# Reshaping a nanobody against a DUF2255 family protein

We start with a 115-residue nanobody that sits with all three CDR loops against its target, a DUF2255 family protein from Actinomycetes.

Target: MPMAAWNEEELARIDAADEVTLESERLDGSLRVPVPMWAVSAGGRAYVRAINGRISPWFRGVQSRNQGRVTATGFGTDVAFHDAEPAEQALVDDAYRAKYGHHDHLGMVLTEQARQATLRLTPR

Starting design: EVQLVESGGGLVQAGESLRLSCAASGSIGSISFMGWYRQPPGKQREGVAAISIFDTEYYAESVKGRFAISKANAKNTVYLQMNSLRPEDTAVYYCKVDTEEDRYWGQGTQVTVSS

Here is the predicted structure of the unmutated complex.
Amino acid sequence: MPMAAWNEEELARIDAADEVTLESERLDGSLRVPVPMWAVSAGGRAYVRAINGRISPWFRGVQSRNQGRVTATGFGTDVAFHDAEPAEQALVDDAYRAKYGHHDHLGMVLTEQARQATLRLTPR
Amino acid sequence: EVQLVESGGGLVQAGESLRLSCAASGSIGSISFMGWYRQPPGKQREGVAAISIFDTEYYAESVKGRFAISKANAKNTVYLQMNSLRPEDTAVYYCKVDTEEDRYWGQGTQVTVSS
């Protein structure tokens, strides 16, 4: 089956959501506890970061299958997770600044710890 | 072991205010949401208000403008300021704390609003 790309409606839902929720899959395919995330789109792609870095429980949960579900504005999409490349970080930083620039907690997603825990989401 | 302790419930007259608090004790992990649910007499438990780690506030439509949620991160404590109380707000109010791994519930505190 060919790898799916985000359509315009899906990206619009992500962009419209102040927060999304993320659920990673356990090895048996069941979903873990939903965790709130700031999500951004850039260049037709979607991204999230773990503010507590790669050791955070939700990020480690993702690593078991690299699959899960993201819900934005009440609409859930099954996704695969990929570590973002270092070259993507400036684009992702700019997307966070554009979407959350007014927010007191913006600095939490712009740390080196958060950048090292950046995931690109692809729809399944 | 994690425990959630609610306080601040009671009996009040319509139009009065109450402030609920809920402190999480024990070794609690990374908190992602804190909030309040309620169960009115003879009805199902329903969400009232929640606040995320990013301080985004969520409210049930029936309480918007009357209730305010807040938190004190250093104390692992969430508060619910309930103003302009109505008899329909009568319920057992439950604290809920979500971490990145688990969900925890308080034992509940009774709020009774007489007309």
């Amino acid at each position: 089956m060919p790898m799916a790309a985000w359509n315009e409606e899906e990206l619009a839902r992500i962009d419209a959501a102040d927060e999304v929720t993320l659920e990673s899959e356990r090895l048996d395919g069941s979903l873990r506890v939903p965790v709130p995330m700031w999500a951004v789109s850039a260049g037709g792609r979607a991204y999230v970061r773990a503010i507590n870095g790669r050791i955070s429980p939700w990020f480690r949960g993702v690593q078991s299958r690299n699959q899960g579900r993201v819900t934005a504005t009440g609409f859930g999409t099954d996704v695969a997770f990929h570590d973002a490349e270092p070259a993507e970080q400036a684009l992702v930083d700019d997307a966070y600044r554009a979407k959350y620039g007014h927010h007191d907690h913006l600095g939490m997603v712009l740390t080196e710890q958060a950048r090292q825990a950046t995931l690109r989401l692809t729809p399944r | 072991e994690v425990q959630l302790v609610e306080s601040g419930g009671g009996l009040v007259q319509a139009g009065e205010s109450l402030r609920l608090s809920c402190a999480a004790s024990g070794s609690i992990g990374s908190i992602s949401f804190m909030g309040w649910y309620r169960q009115p007499p003879g009805k199902q438990r329903e969400g009232v208000a929640a606040i995320s780690i990013f301080d985004t506030e969520y409210y049930a439509e029936s309480v918007k403008g009357r209730f305010a949620i807040s938190k004190a991160n250093a104390k692992n404590t969430v508060y619910l300021q309930m103003n302009s109380l109505r008899p329909e707000d009568t319920a057992v109010y439950y604290c809920k704390v979500d971490t990145e791994e688990d969900r925890y519930w308080g034992q509940g505190t009774q709020v009774t609003v007489s007309s």

Every structure and outcome here is a model's prediction, not a laboratory measurement. Numbering is sequential along each chain, without an antibody scheme.

In CDR2, S52, T56 and Y58 hydrogen-bond to target E19, and D55 to target H105, while F54 rests against target M37, W38 and I51. CDR1 lays S32 and F33 on target P36, and CDR3 brings E100 and E101 to the target helix bearing P57 and W58. Each step modifies the working design, our best so far.

## 1. S52V+E100Y

The predicted outcome of S52V+E100Y is a large loss of target engagement. Valine lacks the hydroxyl that S52 offers target E19. Tyrosine puts a bulky ring where E100 fits against target V35, P57 and W58 and bonds to the W58 backbone. Either could be responsible, and the variant cannot be placed reliably.

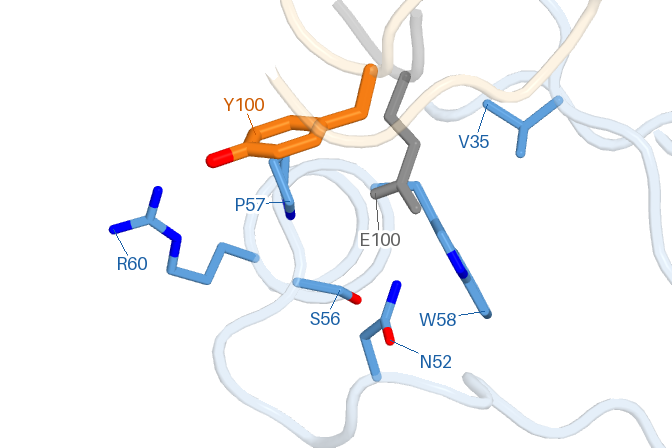
E100Y overlaid on the earlier pose near target V35, P57 and W58, with the old side chain gray, the new one orange and target residues blue. The close-ups each come from a single predicted structure, whose polar contacts are dashed; a bond that most other predictions lack is treated as absent in the text.

## 2. S52F+Y58F

With S52F+Y58F in place, modelled engagement is far worse than the working design's. Both substitutions remove hydroxyls that bond to target E19, and no convincing pose remains. A carboxylate covered by a binder generally needs hydrogen-bond donors, which these rings cannot supply.

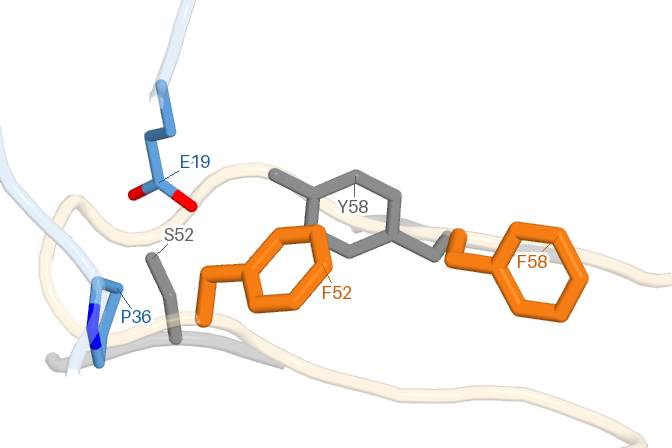
S52F+Y58F overlaid on the earlier pose, with target E19 and P36.

## 3. S30T+D55G

The computed affinity of S30T+D55G comes out behind the working design's. Binder S30 only grazes target N52, whereas D55 lies against target H105 and hydrogen-bonds to it. Losing that aspartate seems the likelier cause, though the new pose is uncertain.

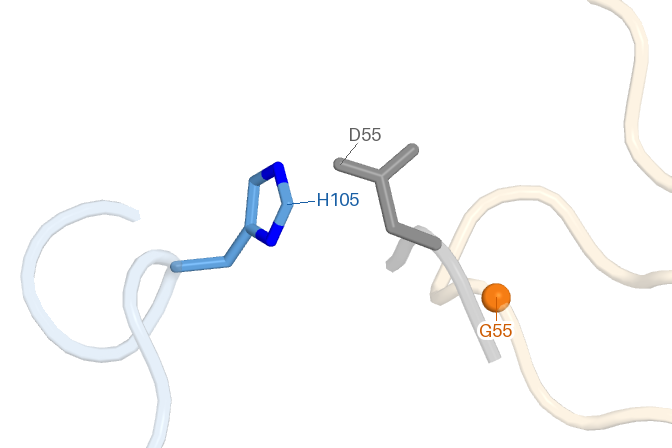
D55G beside target H105.

## 4. S30L+E101K

With S30L+E101K applied, binding is expected to fall sharply. Leucine puts a greasy group near the polar target N52, and lysine reverses the charge of a binder residue resting on target P57. Without a dependable pose, we cannot separate these effects.

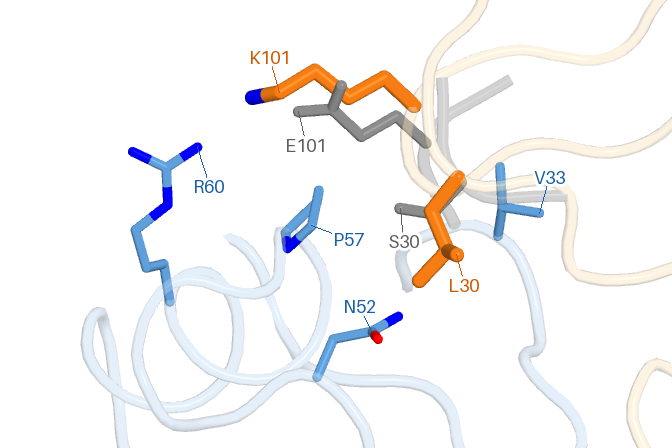
S30L+E101K overlaid on the earlier pose, with target V33, N52, P57 and R60.

## 5. S52A+I53A

Once S52A+I53A is introduced, the nanobody is predicted to become a much weaker binder. It gives up the S52 hydroxyl that bonds to target E19, along with most of a side chain that brushes target I51 and H105. Its placement becomes unclear. Both residues shrink, so crowding is an unlikely explanation.

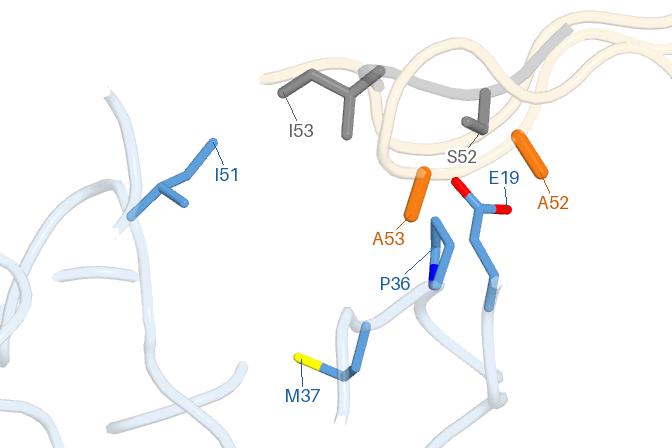
S52A+I53A overlaid on the earlier pose, with target E19, P36, M37 and I51.

## 6. S30N+Y58D

For S30N+Y58D, the computed result is a steep loss of engagement. Asparagine keeps binder position 30 polar near target N52, but aspartate replaces a hydrogen-bond donor to target E19 with a like charge. Repulsion is plausible, although we have no trustworthy pose to show it.

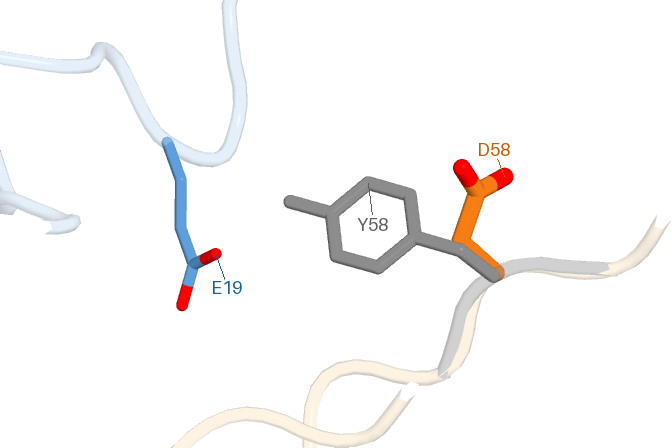
Y58D overlaid on the earlier pose, with target E19.

## 7. S32G+D102E

With S32G+D102E in place, the target is predicted to be engaged better than by the working design. Glycine only skims target P36, where serine packs against it, and binder position 102 stays in faint contact with target V33. Elsewhere, binder F54 gains packing against target M108. Perhaps the smaller residue lets the loops settle differently, but neither substitution is tested alone. We carry both forward.

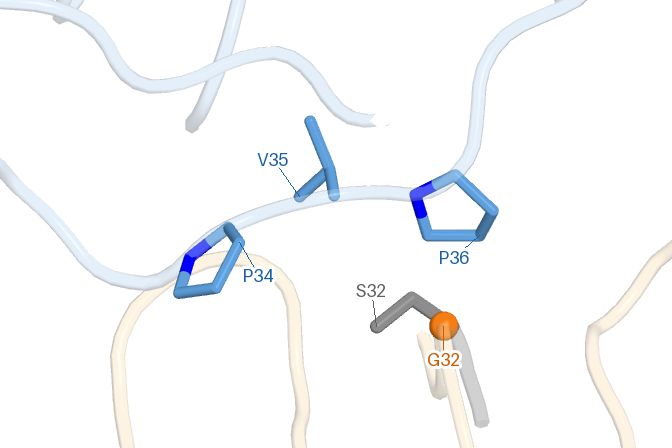
S32G beside target P34, V35 and P36.

## 8. E100F+E101Y

Set against the new working design, the modelled affinity of E100F+E101Y comes out far behind. The binder's glutamates lie along target P57, and E100 bonds to the backbone of target W58. Aromatic rings might seem suited to proline and tryptophan, but phenylalanine cannot make that bond, and both rings may be too bulky. No clear pose emerges.

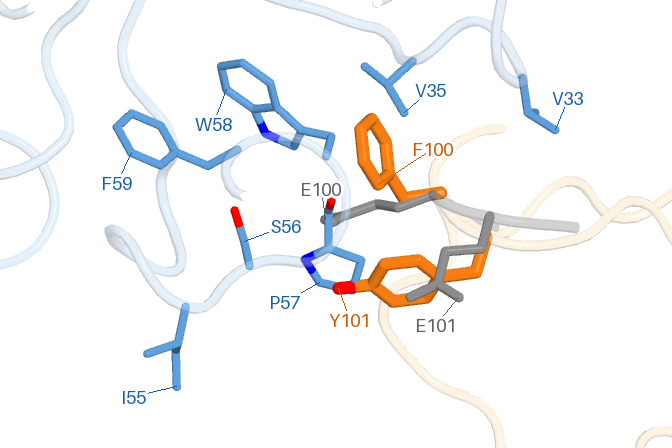
E100F+E101Y overlaid on the earlier pose, near target V35, P57 and W58.

## 9. F33T+D55E

With F33T+D55E applied, predicted binding is greatly reduced. Threonine removes a ring that lies on target T21 and P36. Glutamate keeps the charge of binder D55, but its extra length may spoil the hydrogen bond to target H105. The pose is too uncertain to tell us which matters.

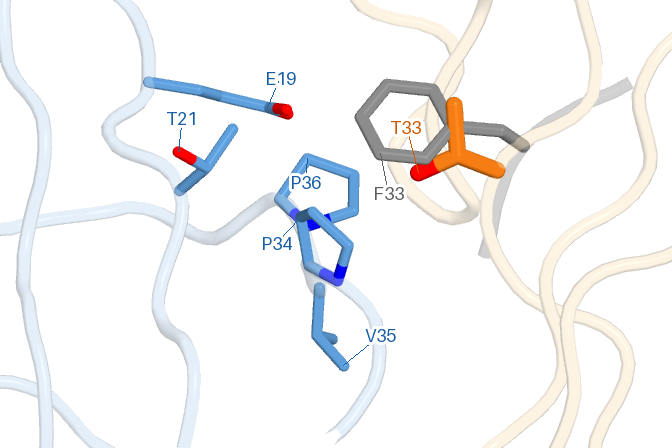
F33T near target E19, T21 and P36.

## 10. Y58V+R103F

Once Y58V+R103F is introduced, we expect a far weaker binder. Valine cannot reproduce the tyrosine's hydrogen bond to target E19, and phenylalanine replaces an arginine leaning on target V33. The new contacts are unresolved, but the result fits the other losses involving binder Y58.

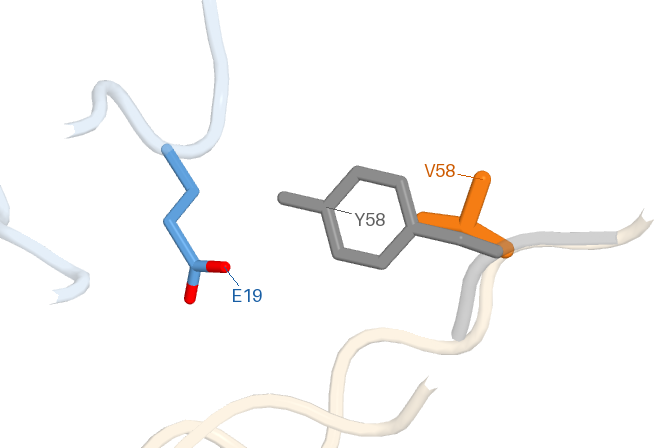
Y58V overlaid on the earlier pose, with target E19.

## 11. I28L+I53V

The modelled outcome of I28L+I53V is an improvement in engagement. Binder position 28 has no lasting target contact before or after. Position 53 still brushes target P36 and H105, and trades a light touch on I51 for one on M108. Meanwhile, binder E100 gains a hydrogen bond to target N52, suggesting a small shift in fit. Both substitutions join the working design.

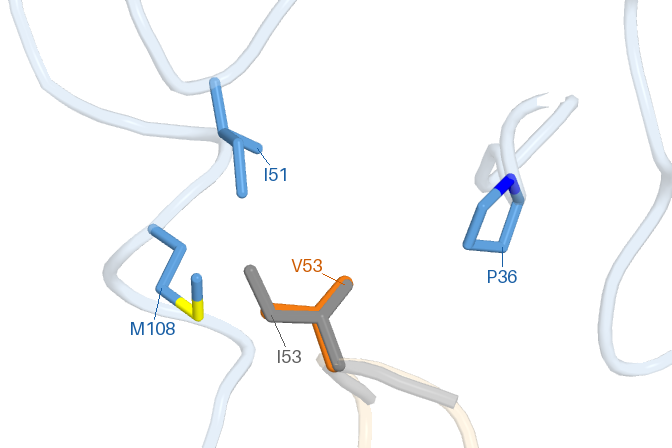
I53V with target P36, I51 and M108.

## 12. F33K+D98T

With F33K+D98T in place, computed engagement is better than the working design's. Lysine gives up the ring's packing on target T21 and P36 and finds no consistent partner. Threonine keeps the aspartate's glancing contact with target V33 and adds one with P34. These contacts do not explain the gain. We keep both substitutions.

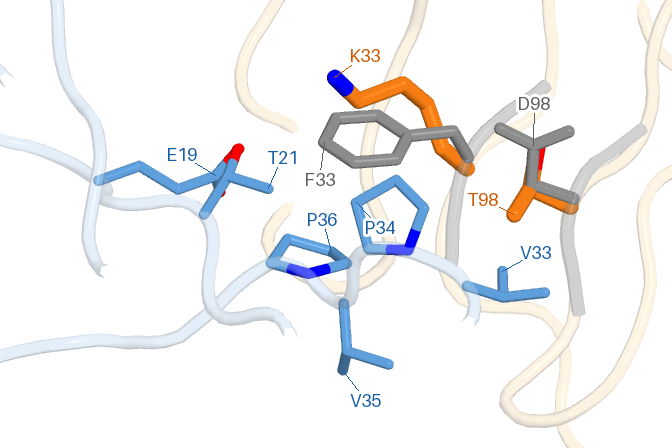
F33K+D98T near target T21, V33, P34 and P36.

## 13. D55T+R103Y

The predicted affinity of D55T+R103Y comes out behind that of the working design. Tyrosine extends the arginine's packing on target V33 to P34. Threonine, however, loses the aspartate's hydrogen bond and packing with target H105, and merely grazes it and target H103. That loss probably outweighs the added packing.

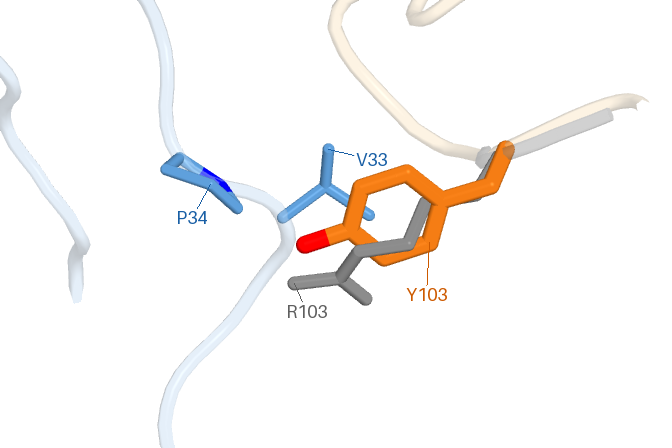
R103Y with target V33 and P34.

## 14. V53L+T56G

With V53L+T56G applied, modelled binding drops steeply. Binder V53 now rests on target I51, where leucine may fit poorly. Glycine removes the T56 side chain, which lies against target E19 at a position that bonds to both D18 and E19, and it may also loosen CDR2. The variant finds no reliable placement.

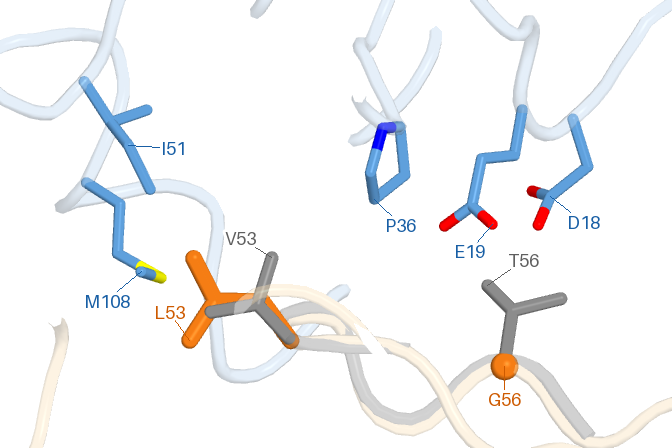
V53L+T56G overlaid on the earlier pose, near target D18, E19 and I51.

## 15. S52G+T56I

Once S52G+T56I is introduced, the binder is predicted to become much weaker. Both positions lose hydroxyls facing the target's acidic D18 and E19 loop, and the pose is doubtful. Isoleucine is branched like threonine, but its side chain offers a carboxylate no hydrogen bond.

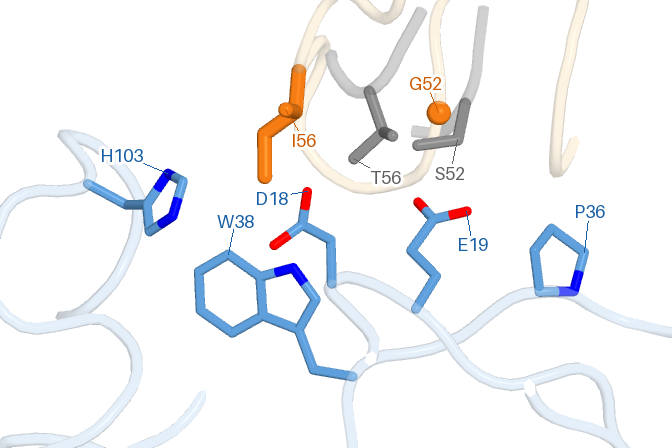
S52G+T56I near target D18, E19 and P36.

## 16. F54V+D55H

The expected outcome of F54V+D55H is a large loss of engagement. Valine is probably too short to span target M37, W38, I51 and M108 as phenylalanine does, and histidine removes the acidic partner of target H105. No credible pose is available to apportion the loss.

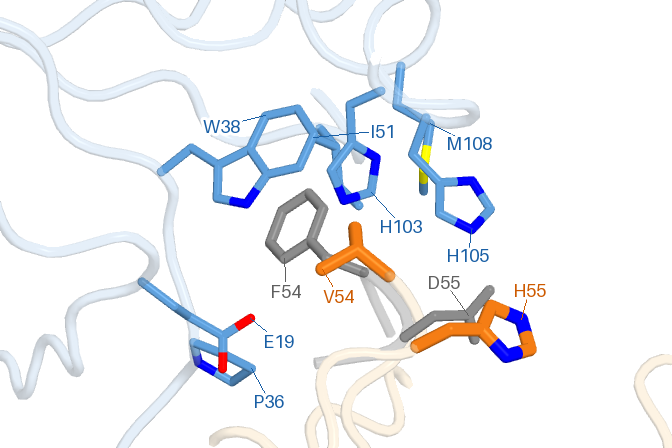
F54V+D55H overlaid on the earlier pose, near target W38, I51, H105 and M108.

## What this target wants

The best design is I28L+S32G+F33K+I53V+D98T+D102E, from steps 7, 11 and 12. It is predicted to bind far better than the start, with a confidently modelled interface.

Final design: EVQLVESGGGLVQAGESLRLSCAASGSLGSIGKMGWYRQPPGKQREGVAAISVFDTEYYAESVKGRFAISKANAKNTVYLQMNSLRPEDTAVYYCKVTTEEERYWGQGTQVTVSS

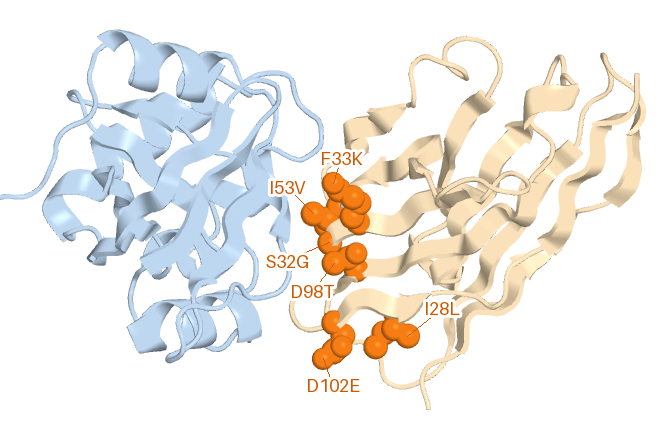
The final complex, with the target pale blue, the binder pale orange and side chains that differ from the start as orange spheres.

The predictions favor keeping the core contacts and adjusting their surroundings, though paired substitutions make each residue's role an inference. In CDR2, they favor hydroxyls at S52, T56 and Y58 around target E19, a large aromatic at F54 against target M37, W38, I51 and M108, and a short acid at D55 for target H105. In CDR3, they favor glutamates at 100 and 101 along target P57, with E100 bonding to target N52 and the W58 backbone.

Around that core, binder S30 ends up hydrogen-bonded to target N52, while binder V53 and R103 rest on target I51 and V33, respectively. The predicted gains come from pairs at binder positions 28, 32, 33, 53, 98 and 102, none of which hydrogen-bonds to the target. The changes to avoid, by these predictions, are stripping donors from around target E19, shrinking binder F54, replacing binder D55, and exchanging binder E100 for an aromatic ring.